Client: How can a binder cover an oily patch while accommodating the charges around it? This site, on a STAS/SEC14 domain-containing protein from Bacillaceae, mixes hydrophobic side chains with lysines, an arginine and acidic residues. I have an 89-residue minibinder to start from.

The target sequence is: MIKELPISEKEIVAFEAQETLTEEEFQQVAETVKSRINKYENVRLMIVLPHFVFRKVTTIESRISFLKDHLGYIEKLGLVGDEDQKLFDAVSKIVDMASDTDIRRFTLSEQEKAKEWIAE

The starting binder is: QSEDDEAAEFFGYHKEFFEAFEEAIEAEFDEELEELERNGGSEEAIEELEREREEFMREFEPVMENLLEDLAELFEEFRRRRRRRRRRR

Structure prediction before any mutation:
Amino acid sequence: MIKELPISEKEIVAFEAQETLTEEEFQQVAETVKSRINKYENVRLMIVLPHFVFRKVTTIESRISFLKDHLGYIEKLGLVGDEDQKLFDAVSKIVDMASDTDIRRFTLSEQEKAKEWIAE
Amino acid sequence: QSEDDEAAEFFGYHKEFFEAFEEAIEAEFDEELEELERNGGSEEAIEELEREREEFMREFEPVMENLLEDLAELFEEFRRRRRRRRRRR
């Protein structure tokens, strides 16, 4: 189950999920992001994932393809959760080399900090 | 020249990313195994989890290769866009 957050308006897209996104939930987020890109050209994305289990991600190739096609339109990407730091560091290096996207990780206790950063 | 150096650097990140990903997934499976044992899981349930781990890692390797190949294409496109922006300045 996912919930769009109150800060999610205009060029900001923000969702909270209780666990790893299902394919249907991912498509909902993806459609929202595409819609906002069409209206605002560049968007900011914030995802809160308190119980993320990476190995439970389904349809990984299509999710990666979505990021490949749209990463250039994502100005900021905020990940709020307690995921593995080494994996995040590796992903961040790749994103930094392949885009202008500013990607940051926040712990669950730092969610207000993430909201302030995404709006800057 | 500098293109060759940048390509070599990017392929170095390929290995680093793959290793970090494997470590994270193995840790997730290890945590699930510990939970299963703590809750009195059967030997059959443990063997099933180990089969799931092996199958996941086998299936995900080509996905990872495709991801890094796609990101390499993005890297080249991104560098081309930066060169165009500099000329317009």

Consultant: All the structures and binding effects I describe come from a prediction model, with no laboratory measurement behind them. Each round mutates the parent sequence, meaning the best binder so far, and is judged against it.

Client: What happens with E23→Y in the binder's first helix and L74→F in its second?

Consultant: The starting binder has no reliable placement on the target, so neither old residue has assignable partners. Predicted binding stays about the same, and the parent sequence stands. The mutant's placement is uncertain too, so this says little about either position.

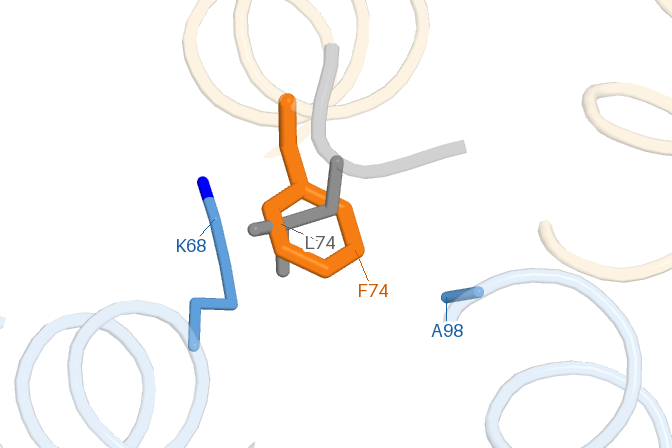
L74→F is shown with target K68 and A98, with the old side chain gray, the new one orange and target residues blue. Dashes in these pictures mark polar contacts in a single prediction; only those that persist from model to model count as bonds in the text.

Client: And L71→F, in the second helix?

Consultant: The leucine's partners are likewise unknown. This mutation is predicted to strengthen binding and is kept. F71 rests against target I64, K68 and I94, where the larger ring may fill a hydrophobic gap and help settle the binder.

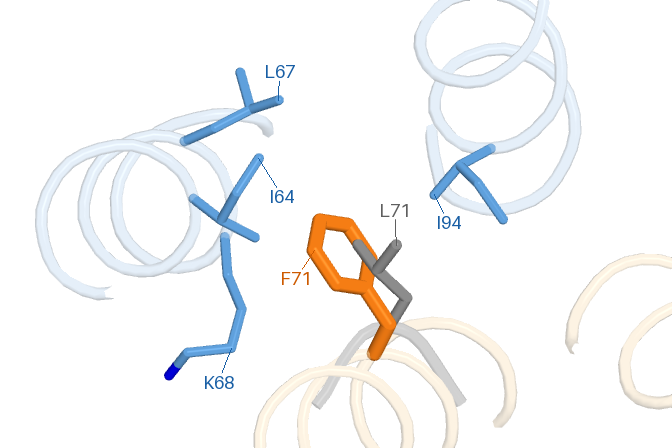
L71→F is shown among target I64, L67, K68 and I94.

Client: What about Y13→A, in the first helix?

Consultant: The tyrosine lies against target K93 and M97. Alanine is favored by the calculation and joins the parent sequence. It retains only the K93 contact, which suggests that the ring's bulk costs more than its extra contact provides.

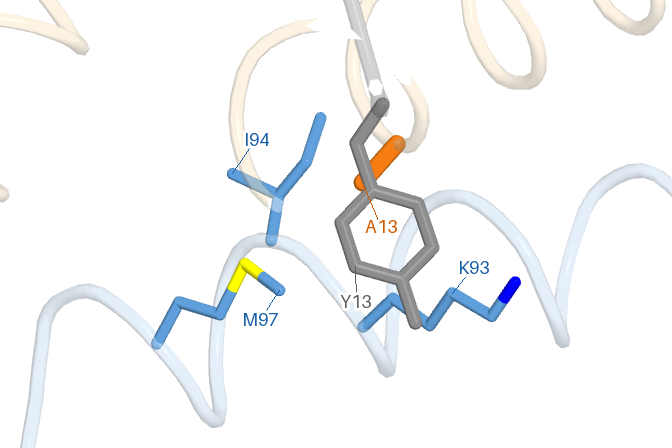
Y13→A appears beside target K93, I94 and M97.

Client: How do E23→S and E32→I fare together?

Consultant: These first-helix glutamates form salt bridges with target K86 and R55, respectively. The pair is predicted to weaken binding and is dropped. Neither replacement holds a steady contact, although binder F21 gains one with target F52. Losing the charge pairing is the likely cost, but the two mutations' shares cannot be separated.

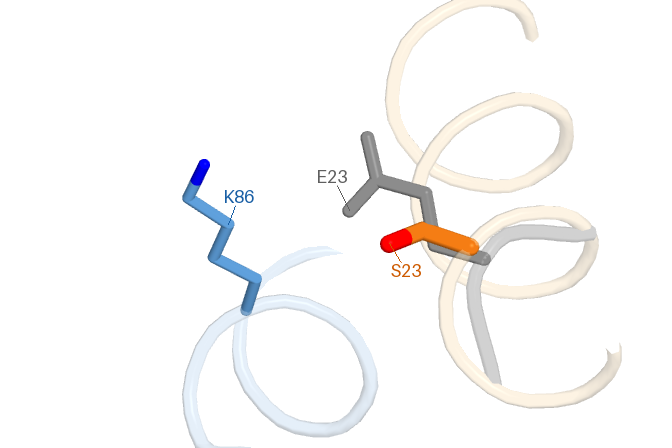
E23→S is drawn with target K86.

Client: What does F75→V do in the second helix?

Consultant: F75 sits against target M97. The calculation disfavors valine, so phenylalanine stays. V75 touches target M97 and A98, but the first helix's contacts shift: it gains some, while binder F17 and A20 lose target L87. The smaller side chain may change how the whole binder sits.

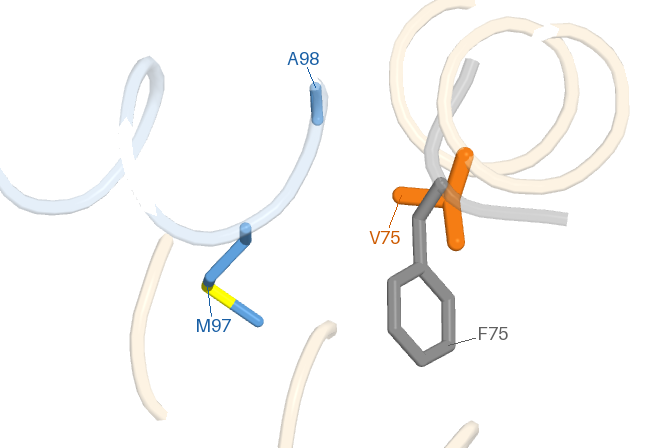
F75→V is shown next to target M97 and A98.

Client: Suppose the first helix takes H14→M and A24→G.

Consultant: H14 only grazes target I94, and A24 grazes target L87. Together the mutations are predicted to improve binding, and both carry forward. M14 still brushes I94, while G24 brushes target F54. Elsewhere, binder F10, E16 and F21 gain packing on target I94, K93 and V57, respectively, as the second helix loses contacts with target K56 and V57. The benefit may be an indirect resettling, and neither mutation can claim it alone.

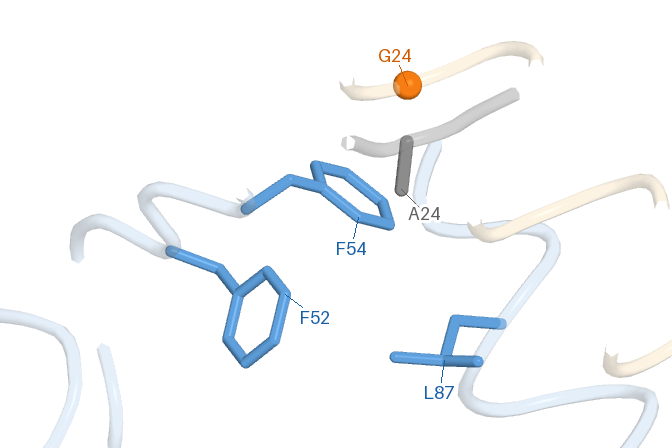
A24→G appears with target F52, F54 and L87.

Client: What about E16→Y, on the same helix?

Consultant: E16 lies against target K93 and forms a salt bridge with it. Tyrosine is predicted to impair binding and is not kept. It contacts target K86, D89 and A90 instead, while binder F17 gains target A90 and binder F21 loses target L87. The bridge is gone, but the trouble may be a bulky ring disturbing nearby packing.

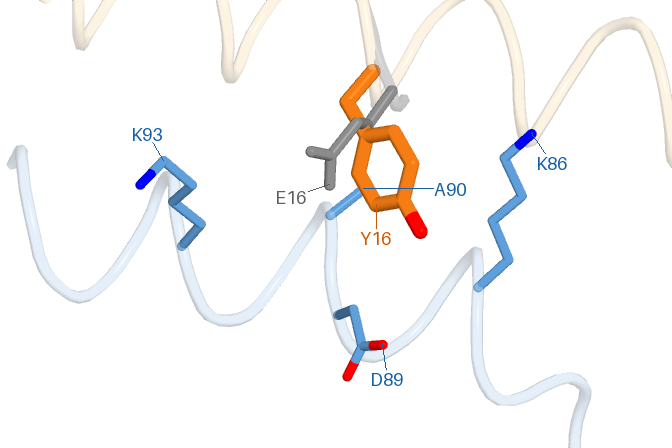
E16→Y is drawn with target K86, D89, A90 and K93.

Client: And A20→Y combined with F29→K?

Consultant: In the first helix, A20 touches target K86 and L87, and F29 touches target R55. The calculation has no clear preference, so the parent sequence is unchanged. Y20 adds target A90, K29 has no stable partner, and binder E32 now packs against R55. Binder E23 loses its bridge to K86, and E16 its packing on target K93. Gains and losses may cancel.

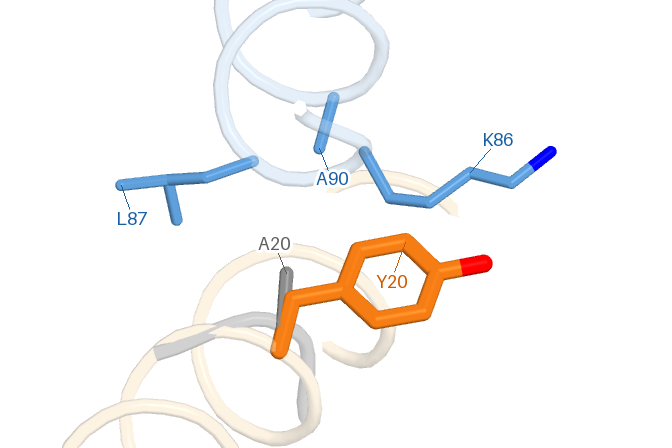
A20→Y is shown beside target K86, L87 and A90.

Client: How does N66→R fare in the second helix?

Consultant: The asparagine touches target E61 and hydrogen-bonds to it. Arginine is predicted to strengthen binding and is adopted. It keeps the packing and forms a salt bridge with E61. Pairing opposite charges plausibly explains the gain, even though binder E16 loses its packing on target K93.

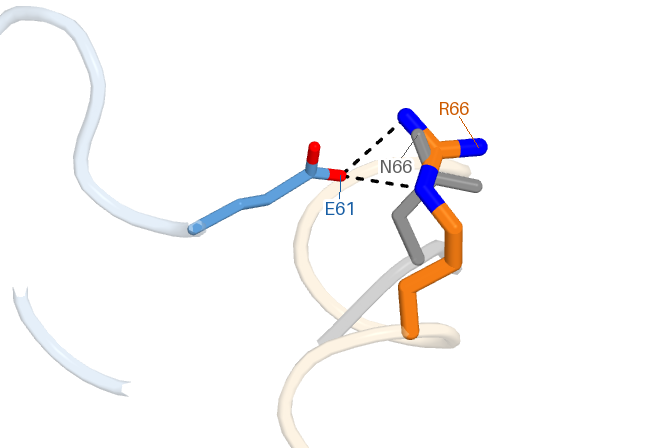
N66→R appears with target E61.

Client: Back at position 13, what does A13→E do?

Consultant: The alanine rests on target K93. Glutamate is disfavored by the calculation, so alanine remains. E13 touches K93 but forms no salt bridge, despite the opposite charge. Taken with the tyrosine result, this suggests that the position suits a small side chain.

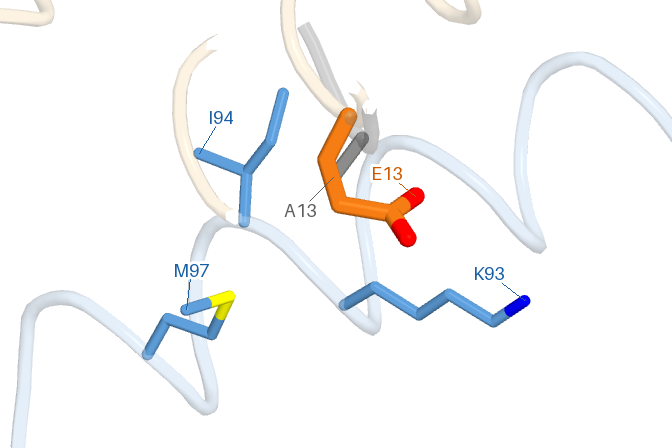
A13→E is drawn near target K93, I94 and M97.

Client: What about F10→I, a helical turn earlier?

Consultant: F10 spans target I94, M97 and A98. This mutation is predicted to weaken binding greatly and is discarded. Isoleucine keeps only M97, and a new contact between binder M64 and target I60 does not compensate. The patch seems to need the ring's reach and broad face as well as its hydrophobicity.

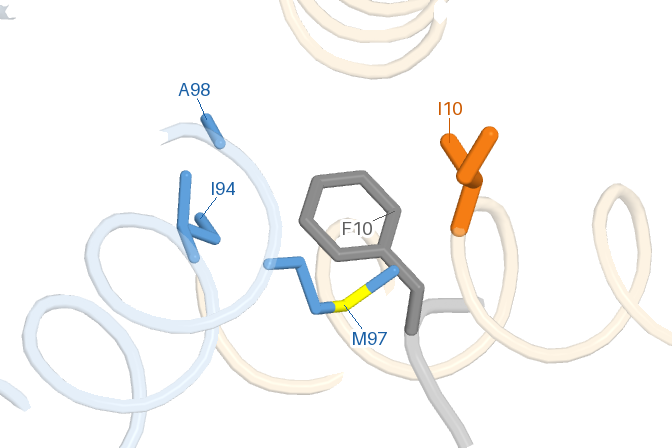
F10→I is shown with target I94, M97 and A98.

Client: And the charge reversal E6→K?

Consultant: E6, early in the first helix, just skims target M97. Lysine is predicted to impair binding, so E6 stays. K6 has no persistent partner, while binder E16 gains packing on target K93 and binder R82 bridges to target D100. These contacts do not explain the result.

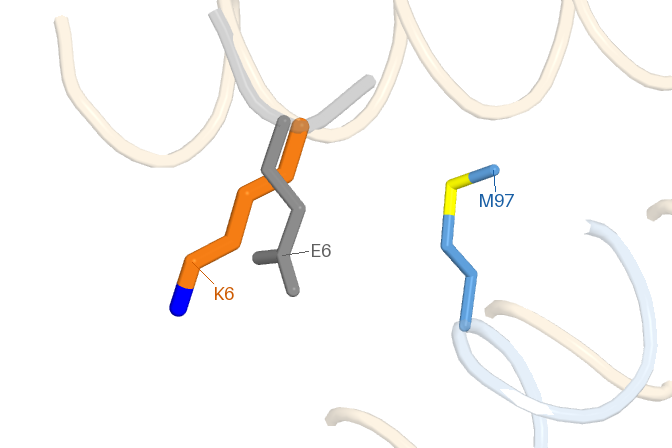
E6→K appears alongside target M97.

Client: What comes of pairing F18→R with F78→Y?

Consultant: F18, in the first helix, has no lasting target contact, while F78, in the second, lies along target M97, A98, S99 and D100. The calculation favors the pair, and both enter the parent sequence. R18 also lacks a partner, and binder F21 loses target I60. Y78 keeps the ring's contacts and adds hydrogen bonds to D100 and the S99 backbone. Its hydroxyl is a plausible source of the gain, though no variant separates the two mutations.

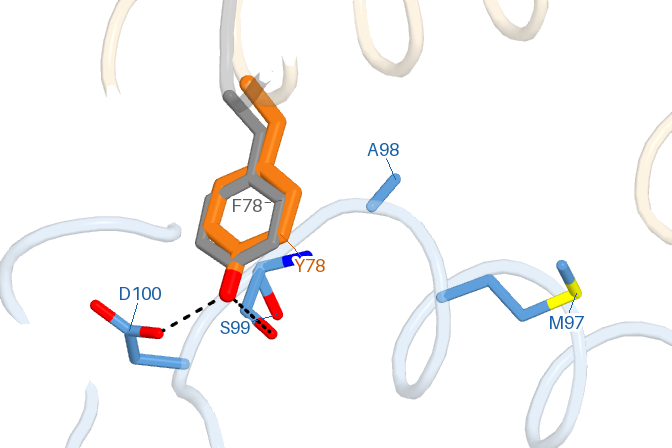
F78→Y is drawn with target M97, A98, S99 and D100.

Client: How about F56→N, in the second helix?

Consultant: Binder F56 leans on target R55. Predicted binding is essentially unchanged, and the mutation is not carried forward. Asparagine still touches R55 and hydrogen-bonds to its backbone, while binder F21, I25 and E59 gain contacts. Those additions may offset the loss of the ring.

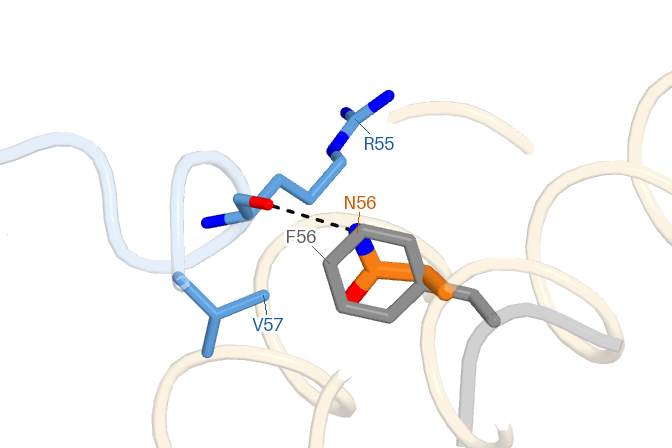
Binder F56→N is shown near target R55 and V57.

Client: What does F21→Y do?

Consultant: From the first helix, F21 contacts target F54, V57 and L87. Tyrosine is neither favored nor disfavored by the calculation, so F21 remains. Y21 trades V57 for target F52 and hydrogen-bonds to the F54 backbone. That bond may only repay the cost of taking a hydroxyl out of water.

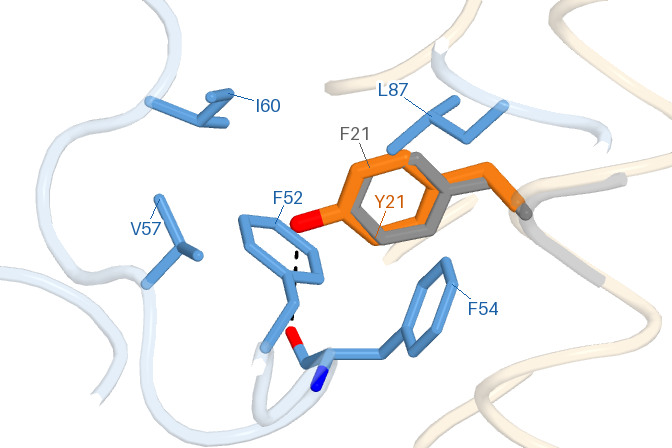
F21→Y appears among target F52, F54, V57, I60 and L87.

Client: And E28→R, further along that helix?

Consultant: E28 nestles against target loop residues V53, F54 and R55, hydrogen-bonding to the backbone of the latter two and forming a salt bridge with R55. Arginine is predicted to weaken binding and is dropped. It merely grazes F54, probably because it cannot accept those hydrogen bonds and shares R55's charge. Contacts also shift elsewhere, with binder E9 replacing E16 as the bridge to target K93.

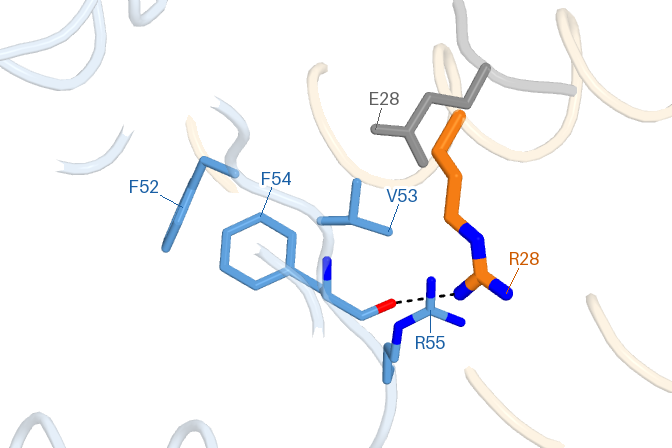
E28→R is drawn with target F52, V53, F54 and R55.

Client: What if F75→V comes with E77→A?

Consultant: In this parent sequence, F75 only brushes target M97 and A98, and its helix neighbor E77 has no steady partner on the target. The combination is disfavored by the calculation and set aside. V75 packs against M97 and A98, and A77 remains unengaged. However, binder F10 loses target I94 and A98, and binder L67 loses target E61. Valine again accompanies losses elsewhere, hinting that F75 supports the binder's seating, although E77→A may contribute.

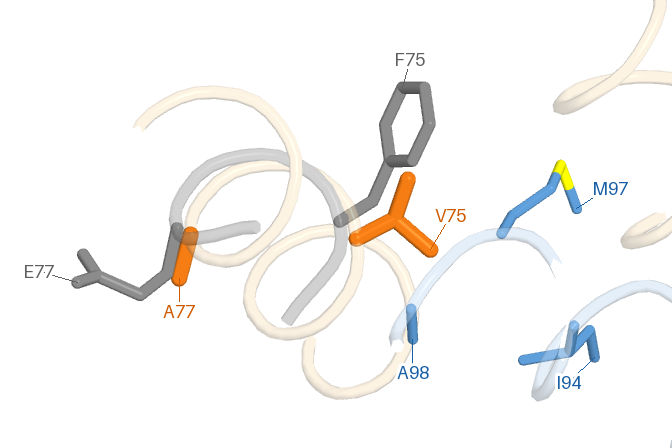
F75→V and E77→A are shown with target I94, M97 and A98.

Client: How does E16→A fare?

Consultant: E16 holds its salt bridge with target K93. Alanine leaves predicted binding about level, so the parent sequence stands. A16 lightly touches target A90, binder E9 takes over the K93 bridge, and binder F21 gains target I60. This suggests that E16 is replaceable, and that tyrosine's penalty reflects its bulk or the lack of a substitute bridge.

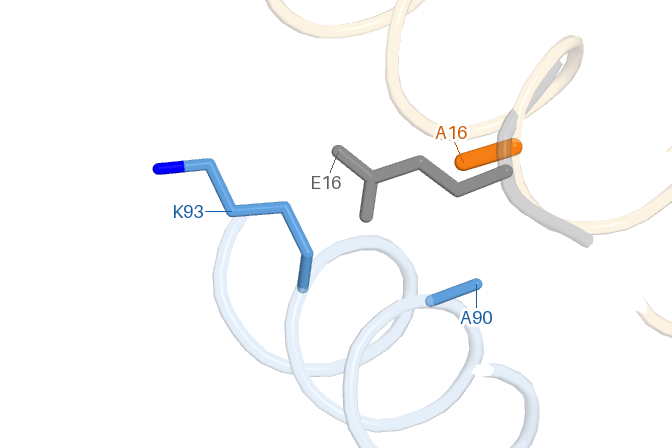
E16→A appears beside target A90 and K93.

Client: Which design comes out best overall?

Consultant: The one carrying Y13→A, H14→M, F18→R, A24→G, N66→R, L71→F and F78→Y. Its predicted binding is far better than the starting design's, and its interface is modelled with confidence.

Its sequence is: QSEDDEAAEFFGAMKEFREAFEEGIEAEFDEELEELERNGGSEEAIEELEREREEFMREFEPVMERLLEDFAELFEEYRRRRRRRRRRR

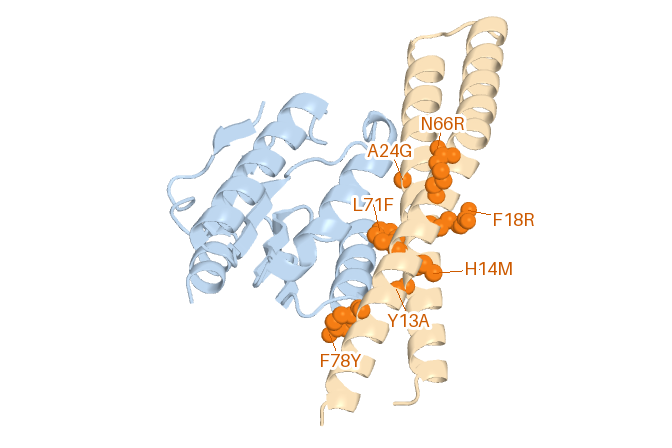
The whole final complex is shown with the target pale blue, the binder pale orange and side chains that differ from the start as orange spheres.

Client: So what does this target want from a binder?

Consultant: The predictions favor a hydrophobic center, with phenylalanine at binder position 10 covering target I94, M97 and A98, and another at 71 against target I64 and I94. Binder F17, F21, L67 and L74 extend that surface, and position 21 tolerates tyrosine. Position 13 does best small. Tyrosine at 78 offers packing and hydrogen bonds around target S99 and D100, though it is favored only as part of a pair, as are M14 and G24.

Around the rim, the predictions favor complementary charges: binder E28 and E32 at target R55, E23 at target K86, and R66 at target E61. The model also pairs binder D70 and E73 with target K68, while either E16 or E9 can serve target K93. The changes they disfavor are trading the ring at 10 or 75 for a smaller branched side chain, adding bulk at 13 or 16, reversing the charge at 6 or 28, and removing the acids at 23 and 32 together.